# Varying a nanobody against 5-formyltetrahydrofolate cyclo-ligase

Our starting design was a nanobody that sat with all three CDR loops against 5-formyltetrahydrofolate cyclo-ligase from Corynebacterium, across a surface of helices, loops and a strand. Every structure and binding outcome here was computed by a predictive model, not measured.

The target sequence: MQQSDGASGGYDGAFGSHSAGNSIADHKKGYRRRIRRMRRELSDATLRAWDEQLVAQLVTAIDDIATTLQRTDDEPLVIATYLPVANEPGAHTPDGFIPSLLSALDERIPCRAVIPRVEDKRQLSWHPWSPDSLVTTSFGIREPDKRSTPAPFDNVDIAIVPALAYDLAGYRLGQGGGYYDRALAARQSSFFHAIGLVHPHEILPTVPHDDWDVQLTTVVTALGRHRFLGS

The starting nanobody: EVQLVESGGGLVQPGGSLTLSCAASGFVFPWYWMAWYRQAPGKKRELVAAISGLGYAKYMDSVKGRFTISRDNAKNSVYLQMNSLRAEDTAVYYCARSEILENSRPSWGQGTLVTVSS

The two are predicted to dock like this:
């Protein structure tokens, strides 16, 4: 029952399906907790089945976006992507997410990938990806070698932006560290496109958001994509 | 094969209540948005309410506060609780696997008639 749960002496259901009086930050925490719980319940079989479709979905979305970019034939498409782990989209791709994506794209468009490295003060730096470009940290995390020459994020044509959820207006619910929010907010080129990436059940009607949160125009899942109005 | 079977329609007086049910089969139910649509005679089918796989809902403006969509992923079922019914709510109500994804084809049930009449 929508907002019939507002029986606490006052019946103010005007603020939708959530607990009355919660701040945006509290709402975000509640959403993250619920989504993470559902992710932990996903089987490896489900994740593999989704990831077998995900690369094709991303290639289709990237192809469509690339036709709108003003590029010369001799300039590779620069794609910012990520290294999925555990239950994240792409983490169960049989031959690896980035190699599979680049191999599928290479049949269509010359391209190269950059991937993030977490820096101090909640910043990301971006580094060219190759099969030999990763090192393993003392915590077992694979990331770009800090000694590699960073690539400026402003040179990225298309960014694949993971999240816990996207809503129908293109707002993103991230992990809470603000890393992608900062990178996207700082981007100023008009020839930049971002593709949200979530699991099929993680497109939601709304997510809690702040006035400064960035809206994306496209989200991709293993089952297909959703384009937002105004894109 | 996707199958959606609606039930719970009927005749009700203005101000009354009904609960519609939809049993789903033939697909992995929690992966998909589900929705209720309605179609009055001579009108286009319109979205009434939709619910994500995680249970978050949206509503058309005219039903907000009166209707509640819910789902039970363990039972592969979606429900529409309709309260404070009005004559303009008279329609055939359809359960659907929602079309939020580009190039998805709709999957519809047979519909259940709701008549609000004094």
């Amino acid at each position: 029952m929508q907002q019939s749960d507002g029986a606490s002496g006052g019946y103010d259901g005007a603020f939708g399906s959530h607990s009355a009086g919660n701040s945006i930050a509290d709402h975000k925490k509640g959403y993250r907790r619920r989504i993470r719980r559902m992710r932990r319940e996903l089987s490896d079989a489900t994740l593999r089945a989704w990831d077998e479709q995900l690369v094709a979905q991303l290639v289709t979305a990237i192809d469509d976006i690339a036709t709108t970019l003003q590029r010369t034939d001799d300039e590779p498409l620069v794609i910012a992507t990520y290294l999925p782990v555990a239950n994240e989209p792409g983490a169960h791709t049989p031959d690896g997410f980035i190699p599979s994506l680049l191999s599928a794209l290479d049949e269509r468009i010359p391209c190269r990938a950059v991937i993030p490295r977490v820096e101090d003060k909640r910043q990301l730096s971006w580094h060219p990806w190759s099969p030999d470009s990763l090192v393993t940290t003392s915590f077992g995390i694979r990331e770009p070698d800090k000694r590699s020459t960073p690539a400026p994020f402003d040179n990225v044509d298309i960014a694949i932006v993971p999240a816990l959820a996207y809503d129908l207006a293109g707002y993103r619910l991230g992990q809470g560290g603000g890393y992608y929010d900062r990178a996207l907010a700082a981007r100023q080129s008009s020839f930049f496109h971002a593709i949200g990436l979530v699991h099929p059940h993680e497109i939601l009607p709304t997510v809690p958001h702040d006035d400064w949160d960035v809206q994306l125009t496209t989200v991709v899942t293993a089952l297909g994509r959703h384009r937002f109005l105004g894109s | 094969e996707v199958q959606l079977v609606e039930s719970g329609g009927g005749l009700v007086q203005p101000g009354g209540s009904l609960t519609l049910s939809c049993a789903a089969s033939g697909f992995v139910f929690p992966w998909y948005w589900m929705a209720w649509y309605r179609q009055a005679p001579g009108k286009k089918r319109e979205l009434v309410a939709a619910i994500s796989g995680l249970g978050y809902a949206k509503y058309m403006d005219s039903v907000k506060g009166r209707f509640t969509i819910s789902r039970d992923n363990a039972k592969n079922s979606v429900y529409l609780q309709m309260n404070s019914l009005r004559a303009e709510d008279t329609a055939v109500y359809y359960c659907a696997r929602s079309e939020i994804l580009e190039n998805s084809r709709p999957s519809w049930g047979q519909g259940t008639l709701v008549t609000v009449s004094s």

Let's walk across that interface, numbering each chain sequentially rather than by an antibody scheme. In CDR1, Trp31 rested on the target's helical Thr46 and Trp50, and Tyr32 on its Leu223. The binder's Trp33 lay against target residues Leu168, Ile203, Leu204 and Pro205, hydrogen bonding to the Ile203 backbone.

In CDR2, Leu54 nestled among the target's Ile35, Met38, His201 and Leu204, with its backbone hydrogen bonded to Arg34. Nearby, the binder's Tyr56 met the target's Tyr31, Arg34, Leu204 and Pro205, while binder Lys58 lay along Leu168 and Pro205.

CDR3 followed the target's strand. Ile100 touched target Ile203 and made a backbone hydrogen bond to His226, Leu101 covered target Leu223 through Arg225, and Glu102 formed salt bridges with target Arg225 and Arg227.

## Tyrosine 32 to methionine, lysine 58 to tryptophan

The first mutant changed tyrosine 32 to methionine and lysine 58 to tryptophan, and it came out behind the start in the prediction. It could not be placed reliably on the target. Losing the ring against the target's Leu223 may have hurt, as may crowding its Leu168 and Pro205. The start remained the current lead.

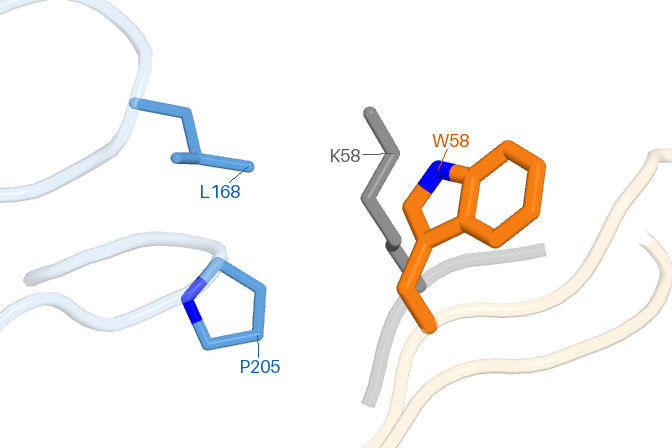
Lysine 58 to tryptophan, with the old side chain in gray, the new one in orange, and the target's Leu168 and Pro205 in blue. Here and below, any dashes link polar atoms that lie close in one sampled model; the text goes by what most predictions agree on, which may be fewer bonds.

## Tyrosine 32 to isoleucine

Changing only tyrosine 32 to isoleucine gave a far poorer predicted binder, with no dependable pose. Isoleucine is hydrophobic, so greasiness alone apparently did not satisfy the target's Leu223. A broad, flat ring may have covered it in a way that a short, branched side chain could not.

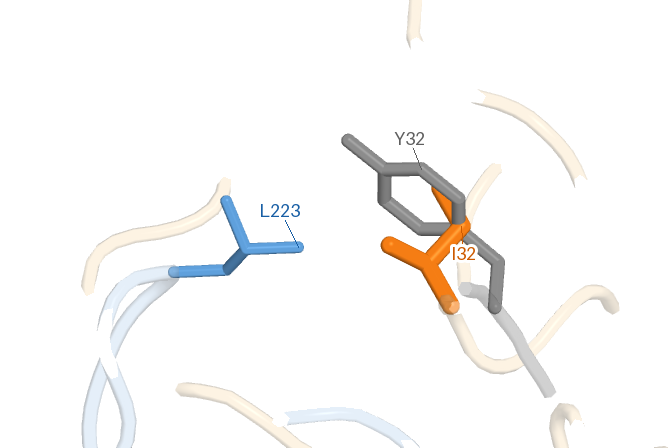
Tyrosine 32 to isoleucine, beside the target's Leu223.

## Glycine 55 to tryptophan, glutamate 102 to aspartate

The calculation strongly disfavored glycine 55 to tryptophan paired with glutamate 102 to aspartate, and left the placement uncertain. The glycine had only grazed the target's Arg34, perhaps with little room for a large ring. Aspartate kept the negative charge but had less reach toward the target's Arg225 and Arg227. Either mutation could have been responsible.

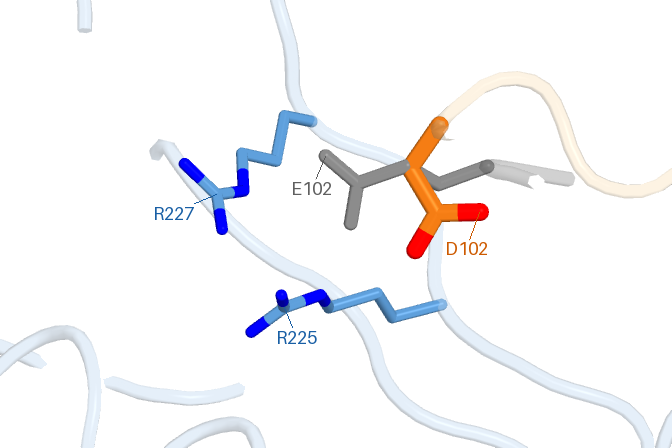
Glutamate 102 to aspartate, laid onto the earlier design's pose near the target's Arg225 and Arg227.

## Glycine 53 to proline, tyrosine 56 to phenylalanine

With glycine 53 to proline and tyrosine 56 to phenylalanine, predicted binding stayed about the same. Proline pressed against the target's His201, which glycine had only brushed. Phenylalanine kept the tyrosine's packing partners, suggesting that the ring mattered more than the hydroxyl here. The pose shifted, and the binder's Leu54 lost contact with target Leu204. Neither mutation was kept.

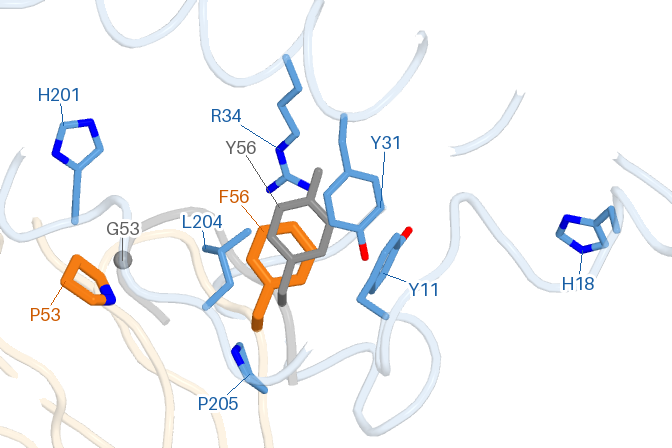
Tyrosine 56 to phenylalanine and glycine 53 to proline, with target residues including Tyr31, Arg34 and His201.

## Glutamate 102 to glutamine

On its own, glutamate 102 to glutamine made the nanobody far less likely to bind, by the model. No convincing pose emerged. This was a useful comparison, because glutamine has nearly the same size and shape but no charge. The simplest reading was that the interface depended on the salt bridges to the target's Arg225 and Arg227.

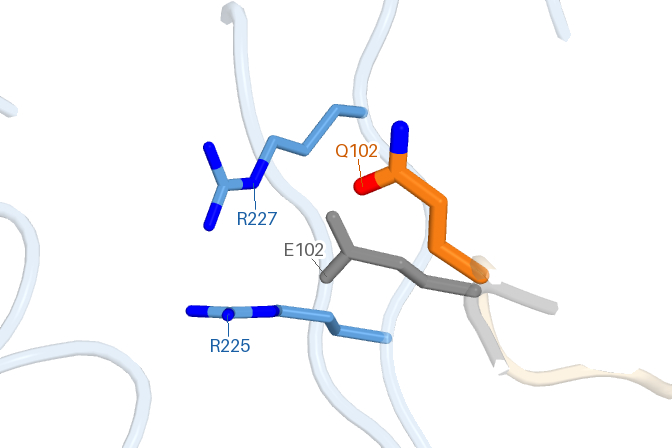
Glutamate 102 to glutamine, overlaid on the earlier design's pose beside the target's Arg225 and Arg227.

## Tyrosine 59 to glutamine, isoleucine 100 to asparagine

Next came tyrosine 59 to glutamine with isoleucine 100 to asparagine, a mutant predicted to bind much worse. Its position was unresolved. A polar amide probably suited the target's Ile203 less than isoleucine had. The tyrosine had made no steady target contact, though it might have supported the nanobody's own fold.

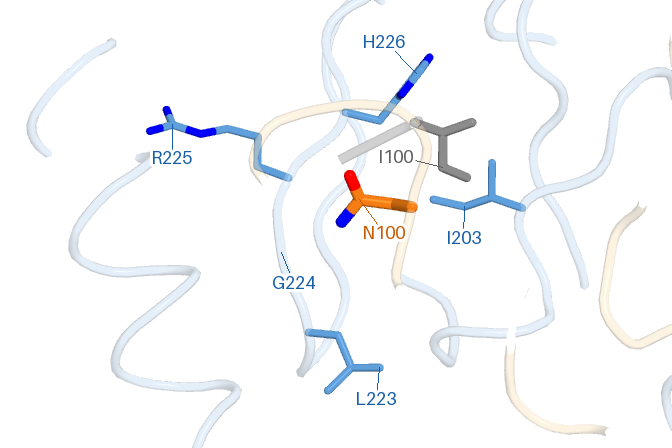
Isoleucine 100 to asparagine, near the target's Ile203 and Leu223 through His226.

## Tyrosine 56 to tryptophan

Tyrosine 56 to tryptophan came out roughly level with the current lead in the prediction. The larger ring met the same target residues, Tyr31, Arg34, Leu204 and Pro205, while the binder's Leu54 again lost Leu204. This site seemed to accept different aromatic rings without rewarding extra size, and the tyrosine stayed.

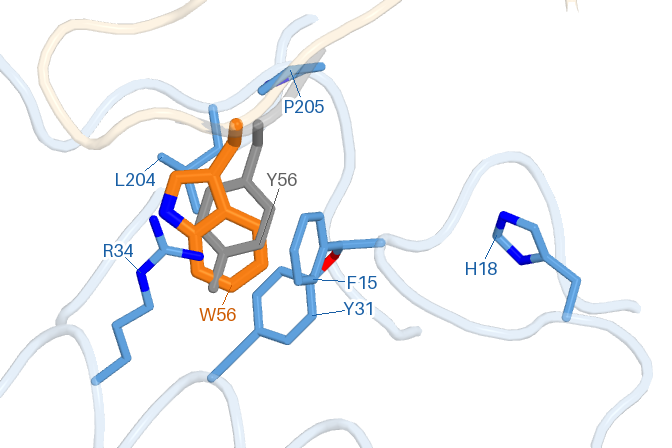
Tyrosine 56 to tryptophan, among target residues including Tyr31, Arg34, Leu204 and Pro205.

## Lysine 58 to tyrosine, tyrosine 59 to histidine, isoleucine 100 to tyrosine, glutamate 102 to glutamine

Together, these four mutations fell far behind in the prediction and yielded no trustworthy pose. We had already seen a comparable drop from neutralizing the binder's Glu102 alone, so this mutant told us little about the other three positions.

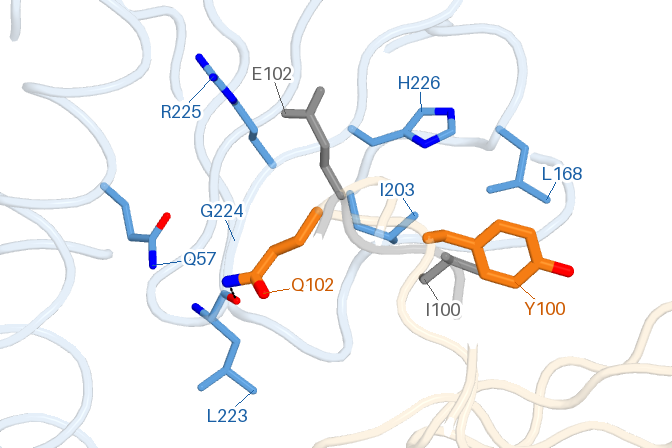
Glutamate 102 to glutamine and isoleucine 100 to tyrosine, with target residues including Ile203, Arg225 and His226.

## Tryptophan 31 to phenylalanine, serine 52 to threonine, lysine 58 to glutamate, isoleucine 100 to tryptophan

This combination was a much poorer predicted binder, and the model could not settle where it sat. It shrank the ring facing the target's Thr46 and Trp50, put an acid beside its hydrophobic Leu168 and Pro205, and added bulk near its Ile203. Any of these could have contributed.

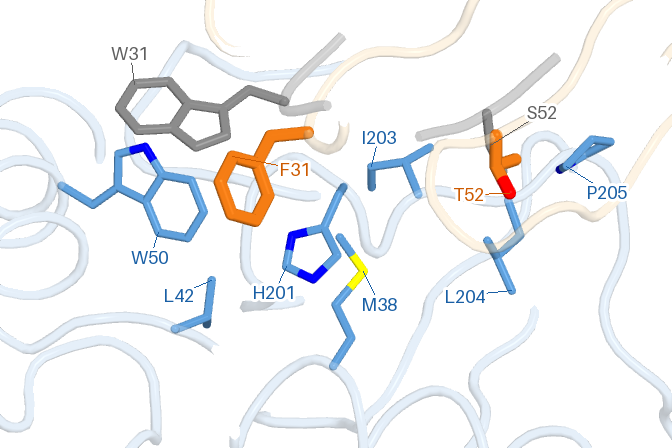
Tryptophan 31 to phenylalanine and serine 52 to threonine, with target residues including Trp50, Ile203 and Leu204.

## Serine 52 to glycine, tyrosine 56 to arginine, alanine 57 to arginine, isoleucine 100 to valine

The mutant carrying this set was heavily disfavored by the calculation and lacked a reliable pose. Trading an aromatic ring for a positive charge beside the target's Arg34 could have cost packing and added repulsion, although that mutation was not tested alone. The start was still the current lead.

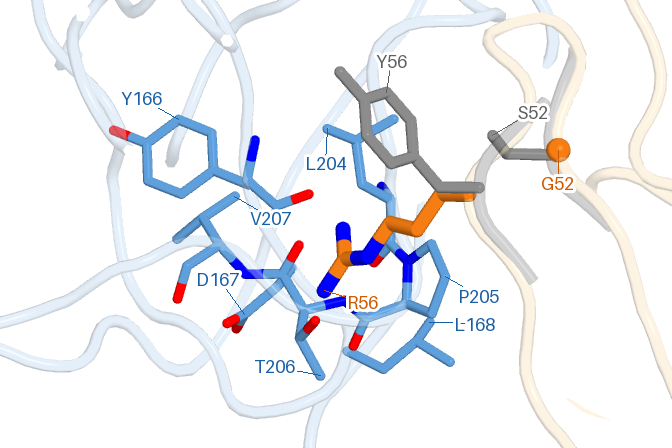
Tyrosine 56 to arginine and serine 52 to glycine, laid onto the earlier design's pose near target residues including Leu168, Leu204 and Pro205.

## Leucine 101 to tyrosine

With leucine 101 to tyrosine, the nanobody was predicted to bind far better. Leucine had covered the target's Leu223, Gly224 and Arg225. Tyrosine kept those contacts, extended to Ile203 and Thr221, and hydrogen bonded to Thr221. Its ring plausibly filled out the hydrophobic patch while carrying a hydroxyl to a polar partner. This mutant became the current lead.

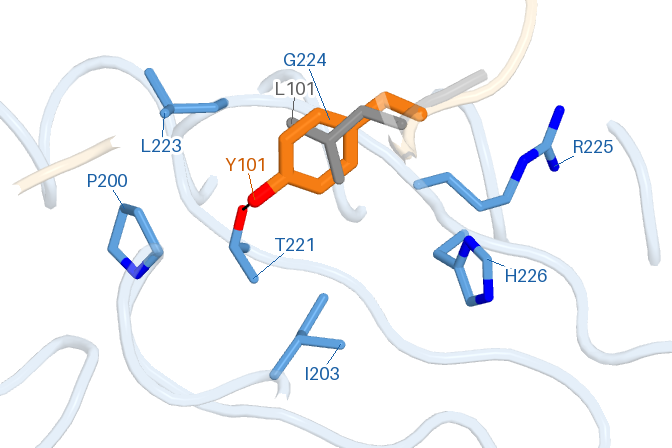
Leucine 101 to tyrosine, with target residues including Ile203, Thr221, Leu223 and Arg225.

## Glycine 53 to proline, serine 104 to leucine

Adding glycine 53 to proline and serine 104 to leucine left predicted binding essentially unchanged. Proline again leaned on the target's His201, and leucine skimmed its Leu223, where serine had made no steady contact. Extra contact evidently did not guarantee a gain, and the current lead stood.

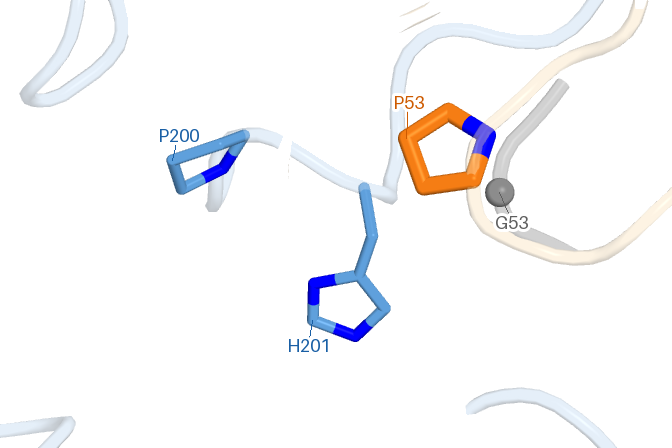
Glycine 53 to proline, beside the target's Pro200 and His201.

## Valine 28 to aspartate, proline 30 to arginine, serine 98 to proline, serine 104 to leucine

This group came out ahead in the prediction, and all four mutations entered the current lead. Yet none of the new residues touched the target steadily. Elsewhere, the binder's Trp31 exchanged target Leu223 for Leu42 and His201, and binder Ser52 gained Leu204. In CDR3, Ile100 lost its packing with target Ile203, as did Tyr101 with Arg225. Altered loop shape or stiffness may have helped, but the contacts did not clearly explain the gain.

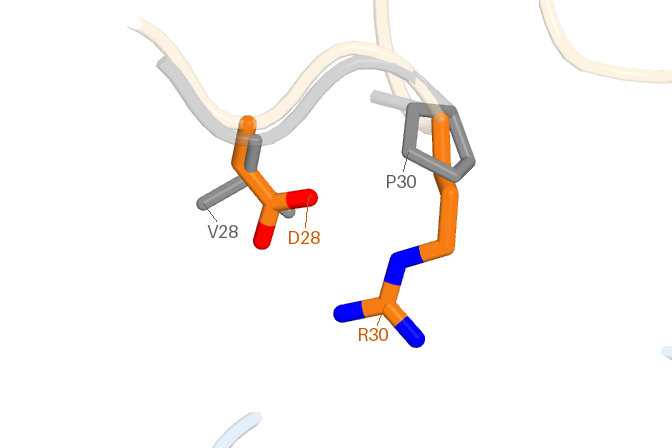
Proline 30 to arginine and valine 28 to aspartate, with no target residue close enough to draw.

## Glycine 53 to proline, lysine 58 to methionine

The calculation favored glycine 53 to proline combined with lysine 58 to methionine, and both joined the current lead. By this stage the lysine had been touching only the target's Pro205, whereas methionine also reached Leu168. Proline settled against target His201. The binder's Tyr56 gained a hydrogen bond to target Arg34 and Tyr101 regained Arg225, while binder Ser52 and Leu54 lost target Leu204, and Leu54 also lost Glu202.

An uncharged, flexible chain plausibly suited that hydrophobic patch, and the earlier proline mutants had made little difference. Still, methionine was never tested alone, so the gain belonged to the pair.

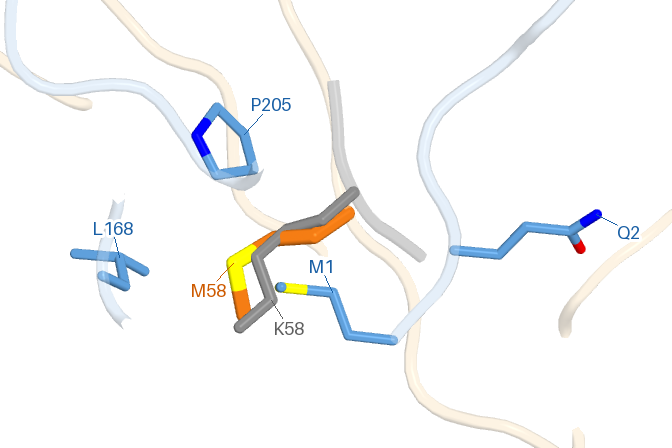
Lysine 58 to methionine, with target residues including Leu168 and Pro205.

## Tryptophan 33 to valine, isoleucine 100 to tyrosine

By the model, tryptophan 33 to valine with isoleucine 100 to tyrosine made binding far less likely. Tryptophan had spanned the target's Leu168 and Ile203 through Pro205, bonding to the Ile203 backbone, and valine held none of this. The new tyrosine kept the backbone hydrogen bond to target His226 and added packing there. The pose shifted, and the binder's Leu54 and Tyr56 lost their hydrogen bonds to target Arg34. Removing the central ring seemed the likelier cause, though it was not isolated.

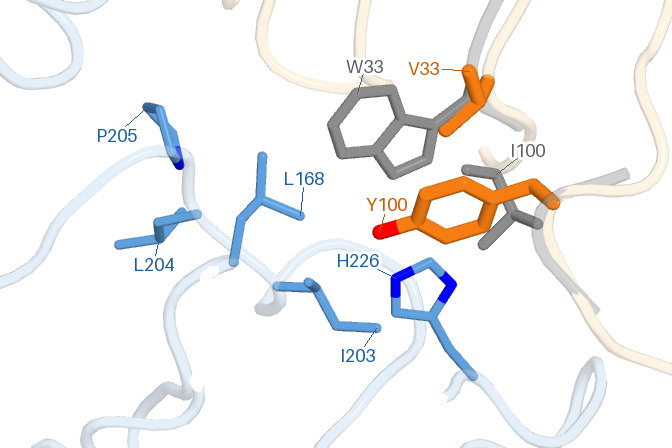
Isoleucine 100 to tyrosine and tryptophan 33 to valine, with the target's Leu168, Ile203 through Pro205, and His226.

## Tryptophan 31 to arginine, alanine 57 to serine, tyrosine 59 to tryptophan, tyrosine 101 to glutamine

These mutations landed far behind the current lead in the prediction, with no credible placement. They removed the ring lying on the target's Leu42, Trp50 and His201, and also the tyrosine that hydrogen bonded to its Thr221 and, by now, its Pro200 backbone. Those losses probably mattered more than the changes at binder positions 57 and 59, which had made little contact.

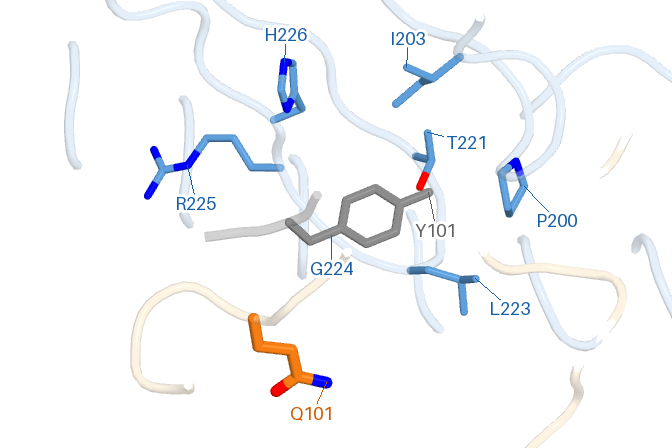
Tyrosine 101 to glutamine, overlaid on the earlier design's pose with target residues including Pro200, Ile203 and Thr221.

## Tryptophan 31 to methionine, alanine 57 to tyrosine, isoleucine 100 to tyrosine, glutamate 102 to aspartate

This mutant was predicted to bind far worse and was not kept. In a shifted pose, the binder's Met31 retained only target Trp50, and Asp102 kept the salt bridges but stopped packing against target Arg227. The new tyrosines added contacts, Tyr57 with the target's Gly10 through Asp12, and Tyr100 with its Met1, Ile203 and His226. However, the binder's Trp33 and Tyr101 both lost their packing with Ile203, and Tyr101 with Thr221. New contacts apparently could not make up for a loosened center.

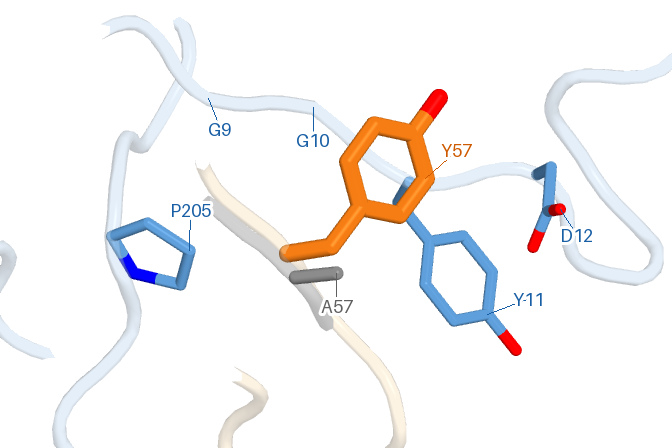
Alanine 57 to tyrosine, with the target's Gly9 through Asp12 and Pro205.

## The best design and what the predictions favored

The best design was the lead that emerged from glycine 53 to proline and lysine 58 to methionine. It also carried Asp28, Arg30, Pro98, Tyr101 and Leu104, and it was a far better predicted binder than the start, with a confidently modelled interface.

Its sequence: EVQLVESGGGLVQPGGSLTLSCAASGFDFRWYWMAWYRQAPGKKRELVAAISPLGYAMYMDSVKGRFTISRDNAKNSVYLQMNSLRAEDTAVYYCARPEIYENLRPSWGQGTLVTVSS

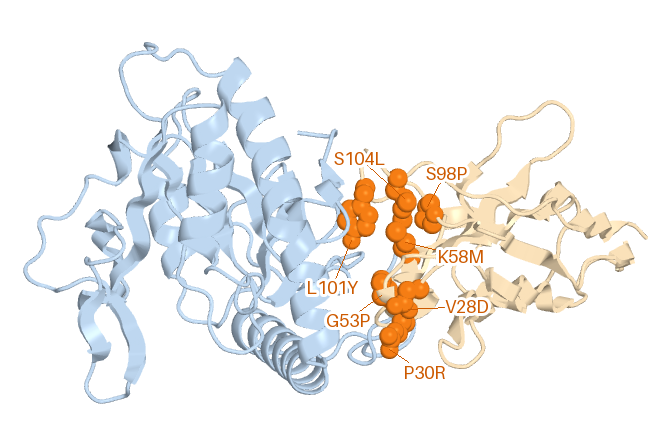
The whole final complex, with the target in pale blue, the binder in pale orange and the side chains that differ from the start as orange spheres.

So what did this target want? Along its strand, the predictions favored a binder with tyrosine at 101, combining packing with a hydrogen bond to target Thr221, and glutamate at 102, facing target Arg225 and Arg227. Single mutations supported both, as well as tyrosine over isoleucine at binder position 32. At 56, tyrosine, phenylalanine and tryptophan fared about equally.

On the less direct evidence of combined mutations, the predictions favored tryptophans at binder positions 31 and 33, proline at 53 together with methionine at 58, and keeping isoleucine at 100. They disfavored neutralizing Glu102, and they consistently disfavored mutants that stripped aromatic rings from the interface, even when new contacts formed around its edge.